# Designing a minibinder against VapC9

The target is a VapC9 PIN-like domain-containing protein from Thermoproteota. Its binding site is mostly helical, with adjoining loops, and mixes hydrophobic and charged side chains.

Target sequence: MGCSTRLRRVIFDTSMLMLLYDGVDVFGQVEELLDAKPECIVPRPVVDELQRLASSGQSLRQRRAARLALHAIELRGCKIVETTDVSADDAILELALSDPVAIVATADGELRRRLREKGLPNIYYRRSRHGLMLEG

Starting binder, 69 residues: QDEDEDFEKFRQKAFRQLFEFYQQMNRILEQAAEGGGEDEEEKRFDRFERRFLREILRKLKRAKKRAKQ

Modelled complex:
């Protein structure tokens, strides 16, 4: 039995979801990396951040990327989870530390560093490959 | 069980249509940036985006009703 858990959850941060606008199907690539269809989790502070970016983002590209991310959350049926932390990065860490089957997907180098420091697995973006990689 | 699986397949199809729509829009915007008229293409894409999303969300709502029956 070389298999890990059968029920996985992936926690998506803002940066990962905004990759959709860059042509990266983050949902499909996560499924390929895990060889399974995980539950999609998005913390409420991430949704709030995306809503702010969609309405008040500094560039048209940023606003469109955030809009696409918000629609993708709805269309993919992601579960929006409330957290005690109101900061998006802290909310993601809160969920990851409390859920042994969760994996964080992020394109943010600073959040990835914090995950590595705590020994948590992560899915990250490699621009040179235009795709996602699994670490941990 | 079968109804949940069918709804999930429909949801994935709707997402793929949205994702492909955005890829096509980005290709057209790149061409407009080369030839000028980028602002007009941006407005045209905003109109298409709203129309496209309205139709997808309507279809998703109807599919959810059928899955519950």

All structures and binding effects here are computed, not measured. Each variant mutates the reference, the best binder so far.

## R11M + F19I + D46Y + L53N

Problem: Binder R11 hydrogen-bonds to target L75's backbone, F19 covers target L20 and G23 to D25, D46 pairs with target R64 and R67, and L53 touches target H71. How is this variant predicted to fare?

Solution: Far worse. It cannot be placed reliably, so no single mutation can be blamed.

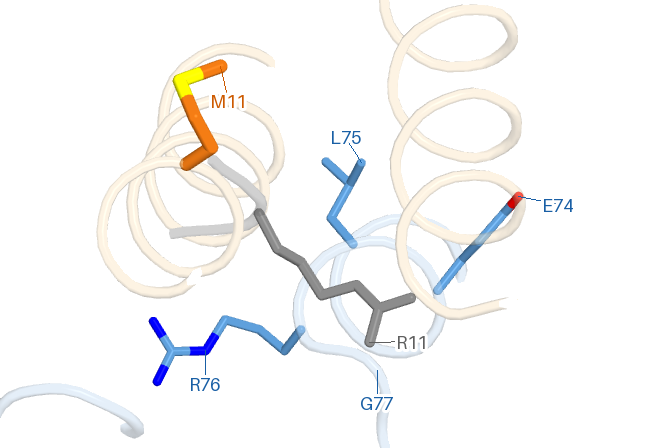
R11M overlaid on the earlier pose near target E74 to G77, with old side chains gray, new ones orange and target residues blue. Throughout, dashed lines are the polar contacts of just the one model drawn; the text goes by what most predictions agree on, which may be fewer bonds.

## Y22F + L53M

Problem: Binder Y22 rests against target Y21 and L68, and L53 against target H71. Would these mutations strengthen predicted binding?

Solution: Yes, and this becomes the reference. F22 additionally reaches target H71, and M53 target L75. Broader nonpolar contact may outweigh the polar bonds lost elsewhere.

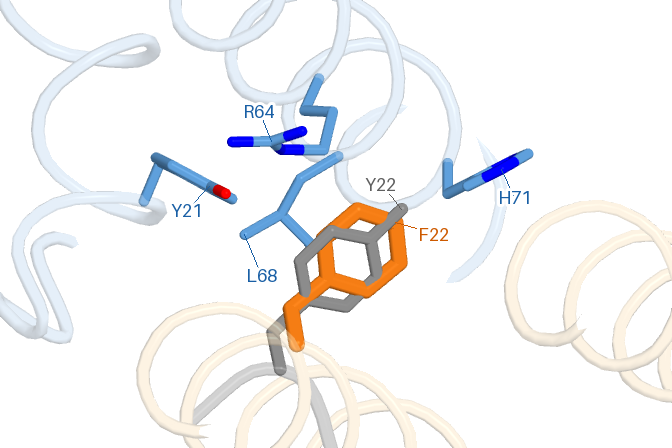
Y22F with target Y21, R64, L68 and H71.

## L18M + L57I

Problem: Binder L18 lies against target L68, H71 and L75, and L57 against target E74. Does this pair help or harm modelled binding?

Solution: Neither, really. M18 adds target A72, while I57 stays on E74. Both swaps preserve hydrophobic character, which may explain the tie.

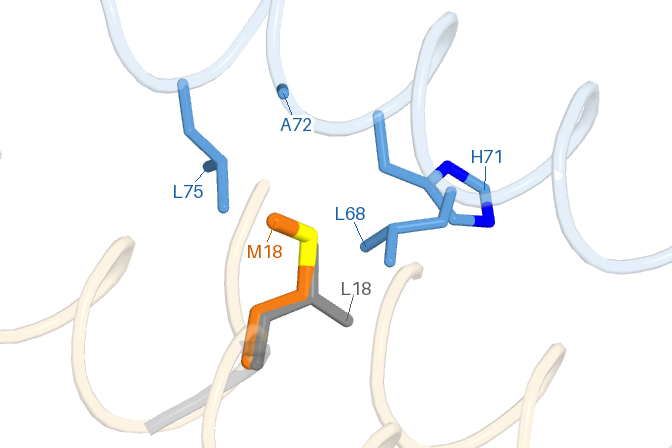
L18M with target L68, H71, A72 and L75.

## N26D + E42M

Problem: Binder N26 hydrogen-bonds to target Y21, while E42 touches target L60 and forms a salt bridge with R64. How does the prediction compare?

Solution: It is worse. D26 keeps its hydrogen bond and pairs with target R61 and R64, but M42 gives up its salt bridge and L60. The new charge pairs may not compensate.

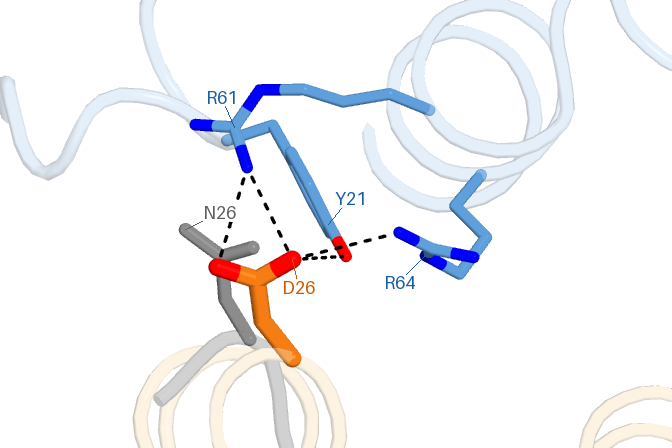
N26D with target Y21, R61 and R64.

## M25R + E30L

Problem: Binder M25 grazes target R64, and E30 has no lasting partner. Would these mutations tighten predicted binding?

Solution: No, it weakens. Neither new residue engages the target, but binder R11 loses its hydrogen bonds to the target backbone, suggesting an indirect effect.

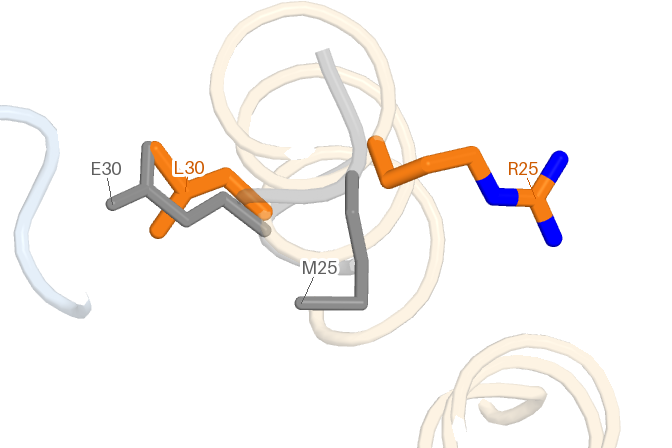
M25R + E30L, with the old binder overlaid on the new pose and no target residue near enough to draw.

## E8W + F15Y

Problem: Binder E8 pairs with target K37, and F15 nestles among target L20, F27, A72 and R76. Is this variant expected to help or harm?

Solution: Neither. Y15 adds a hydrogen bond to target D25, while W8 loses the salt bridge. Gain and loss may cancel.

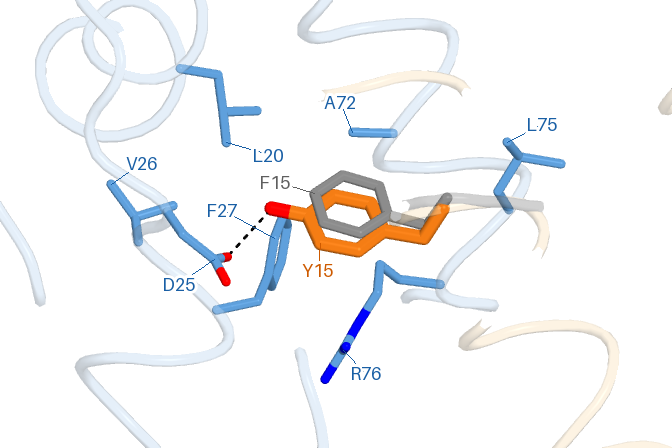
F15Y with target L20, D25, F27, A72 and R76.

## N26D + E42Y

Problem: Binder N26 bonds to target Y21, and E42 meets target L60 and R64. How is this combination predicted to fare?

Solution: Worse. D26 keeps Y21, and Y42 touches both old partners without a salt bridge. Binder R11 also loses its backbone bonds. Both variants with N26D remove E42's charge, so either change could be responsible.

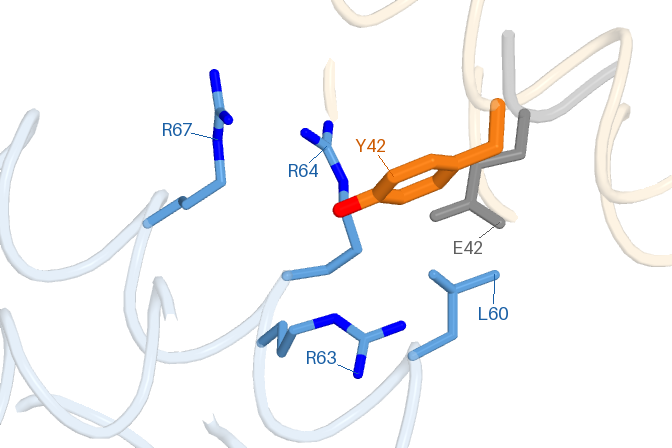
E42Y with target L60, R63, R64 and R67.

## E30Y + D46Y

Problem: Binder E30 makes no stable contact, and D46 pairs with target R67. Would these tyrosines strengthen computed binding?

Solution: No, it stays about the same. Y30 finds no partner, and Y46 leans on R67, suggesting that packing can replace this salt bridge.

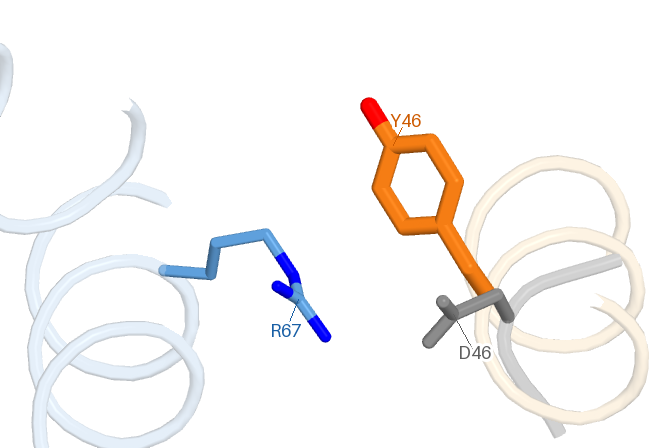
D46Y with target R67.

## F15Y + M25Q + D46L + L57R

Problem: Binder F15 sits among target L20, F27, A72 and R76. Binder M25 brushes target R64, D46 pairs with target R67, and L57 touches target E74. Do these mutations help or harm predicted binding?

Solution: They help, and all carry into the new reference. Y15 hydrogen-bonds to target D25, R57 forms a salt bridge with E74, L46 rests on R67, and Q25 has no steady partner. The new pairings with target acids plausibly contribute, though none is tested alone.

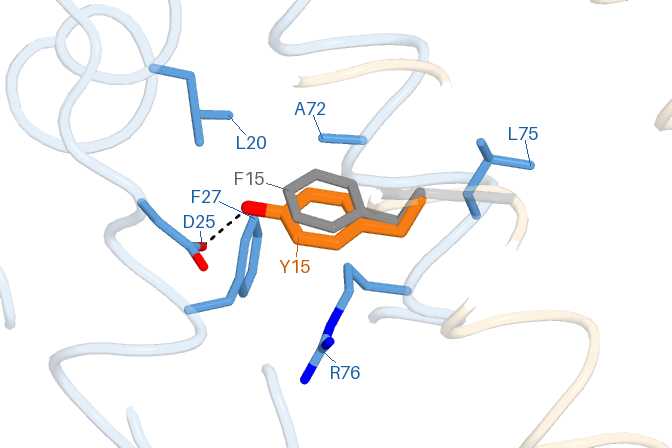
F15Y with target L20, D25, F27, A72, L75 and R76.

## R11H + A14P

Problem: Binder R11 hydrogen-bonds to the backbone of target E74 and L75, and A14 grazes target L75. How does this variant fare in the prediction?

Solution: Worse. Both new residues only brush L75. Histidine probably lacks the reach for those bonds, and proline may distort the binder's first helix.

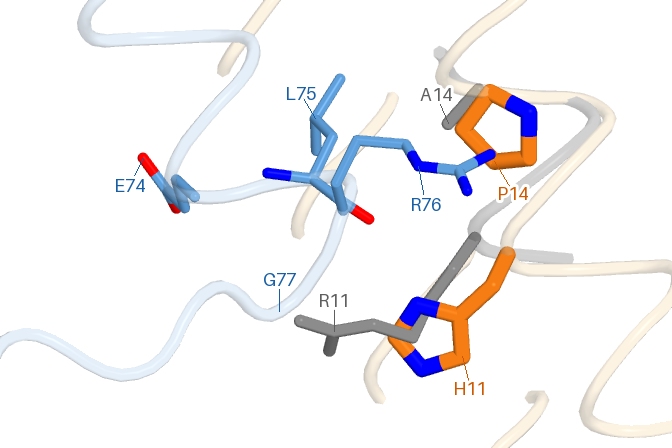
R11H + A14P with target E74, L75, R76 and G77.

## F19T + R57Y

Problem: Binder F19 covers target L20, G23, V24 and D25, while R57 pairs with target E74. Would these mutations strengthen modelled binding?

Solution: No, it weakens greatly. T19 leaves that patch and just brushes target L68. Y57 trades the salt bridge for a hydrogen bond to target H71. Losing both ring coverage and a charge pair is the likely cost.

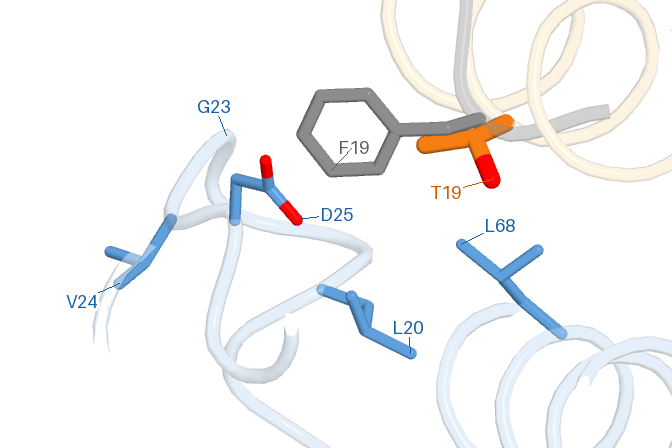
F19T with target L20, G23, V24, D25 and L68.

## E49N + M53Y

Problem: Binder E49 pairs with target R67 and hydrogen-bonds to H71, while M53 touches target H71 and L75. Is the predicted effect helpful or harmful?

Solution: Very harmful, with no dependable binding arrangement found. Asparagine removes a charge and tyrosine may crowd H71, but both explanations are conjecture.

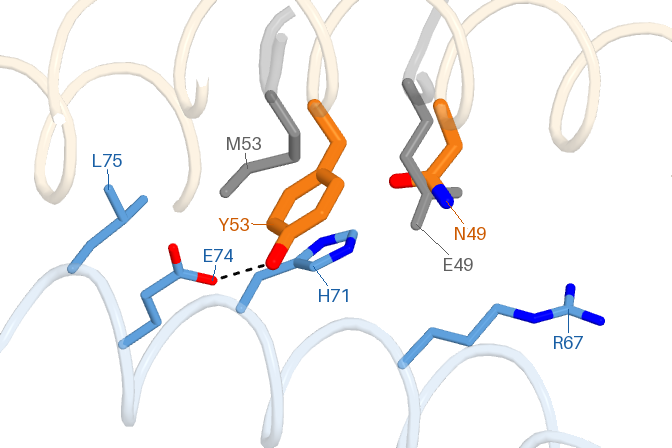
E49N + M53Y with target R67, H71, E74 and L75.

## F45Y + L60G

Problem: Binder F45 lies against target R64, and binder L60 skims target L75. How is this variant expected to fare?

Solution: Worse. Y45 keeps R64, G60 loses touch, and binder R11's bonds to the target backbone disappear. Glycine may loosen the second helix.

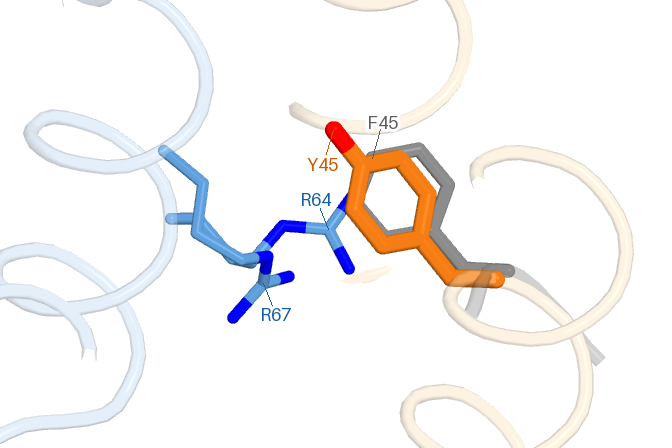
F45Y with target R64 and R67.

## A14L + G35R

Problem: Binder A14 brushes target L75, and G35 has no lasting contact. Would these mutations strengthen predicted binding?

Solution: Yes, and this becomes the reference. L14 still only grazes L75, and R35 finds no partner. Binder R11 gains packing against target L75 and R76, but other packing is lost, so contacts do not clearly explain the improvement.

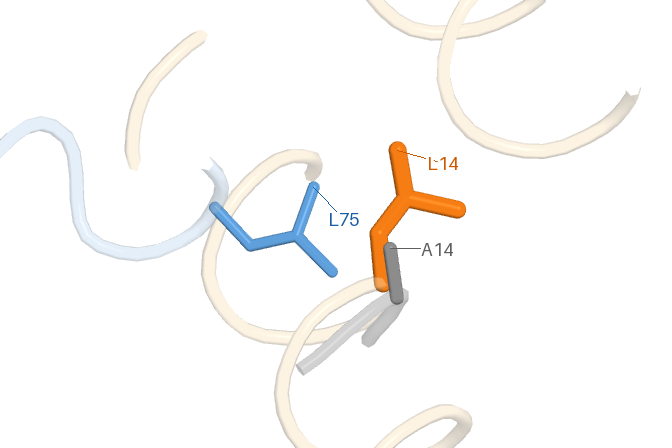
A14L with target L75.

## F22I + I56T

Problem: Binder F22 contacts target Y21, L68 and H71, and I56 rests on target L75. Does this pair help or harm computed binding?

Solution: It harms. I22 no longer reaches H71, and T56 puts a polar group beside L75. Poorer hydrophobic coverage probably outweighs new hydrogen bonds to target R64 elsewhere.

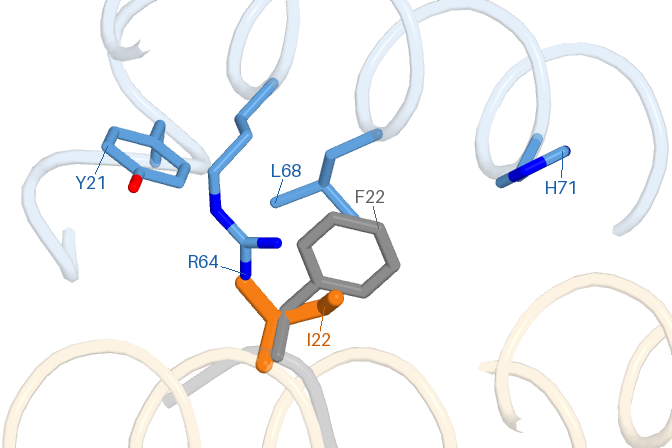
F22I with target Y21, R64, L68 and H71.

## F19L + L29Y

Problem: Binder F19 spans target L20 and G23 to D25, and L29 touches target R64. How does the prediction compare with the reference?

Solution: It is far worse. The binder shifts, L19 moves to target L68, and Y29 meets target L60 and R64. Every variant replacing F19 fares far worse, suggesting its ring matters, although each carries other mutations.

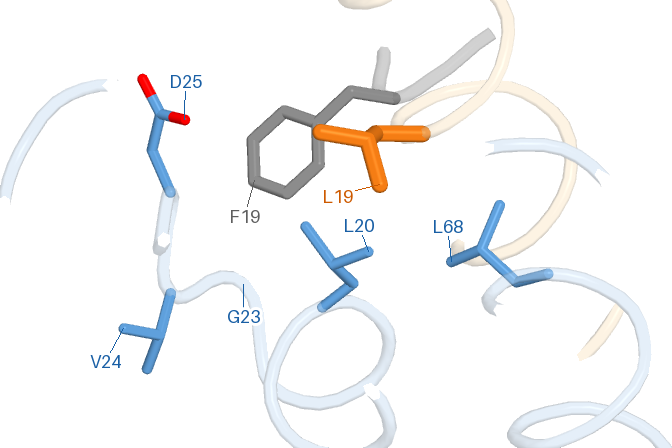
F19L with target L20, G23, V24, D25 and L68.

## The final design

The best binder carries A14L + F15Y + Y22F + M25Q + G35R + D46L + L53M + L57R. Its predicted binding is far better than the starting design's, and its interface is modelled with confidence.

Final sequence: QDEDEDFEKFRQKLYRQLFEFFQQQNRILEQAAERGGEDEEEKRFLRFERRFMREIRRKLKRAKKRAKQ

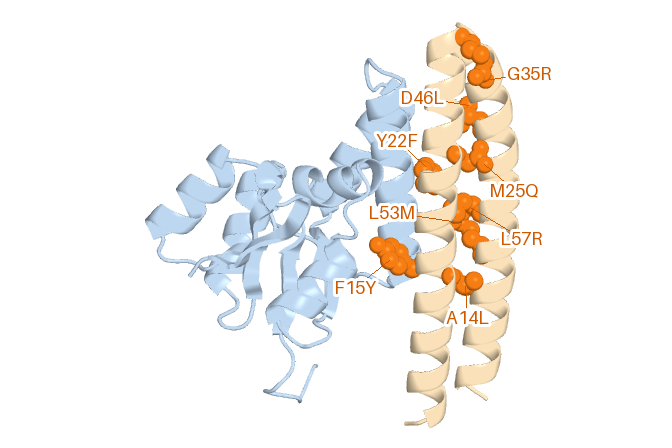
The final complex, with the target pale blue, the binder pale orange and mutated side chains as orange spheres.

## What this target wants

On the binder's first helix, the predictions favor aromatic rings: F19 over target L20 and the adjoining loop, F22 against target Y21, L68 and H71, and Y15 bonding to target D25. Binder position 18 accepts leucine or methionine, and R11 provides the reach to bond with the target backbone at E74 and L75.

On the second helix, they favor complementary charges: binder E38, E42 and E49 facing target R64 and R67, and binder R57 facing target E74. Hydrophobic binder M53 and I56 suit target H71 and L75, while binder position 46 appears not to need a charge.

Because mutations come in groups, the cautions are inferences. The predictions favor designs that avoid replacing the rings at binder 19 and 22 with smaller side chains, neutralizing binder E42 or E49, shortening binder R11, or putting proline or glycine within a helix.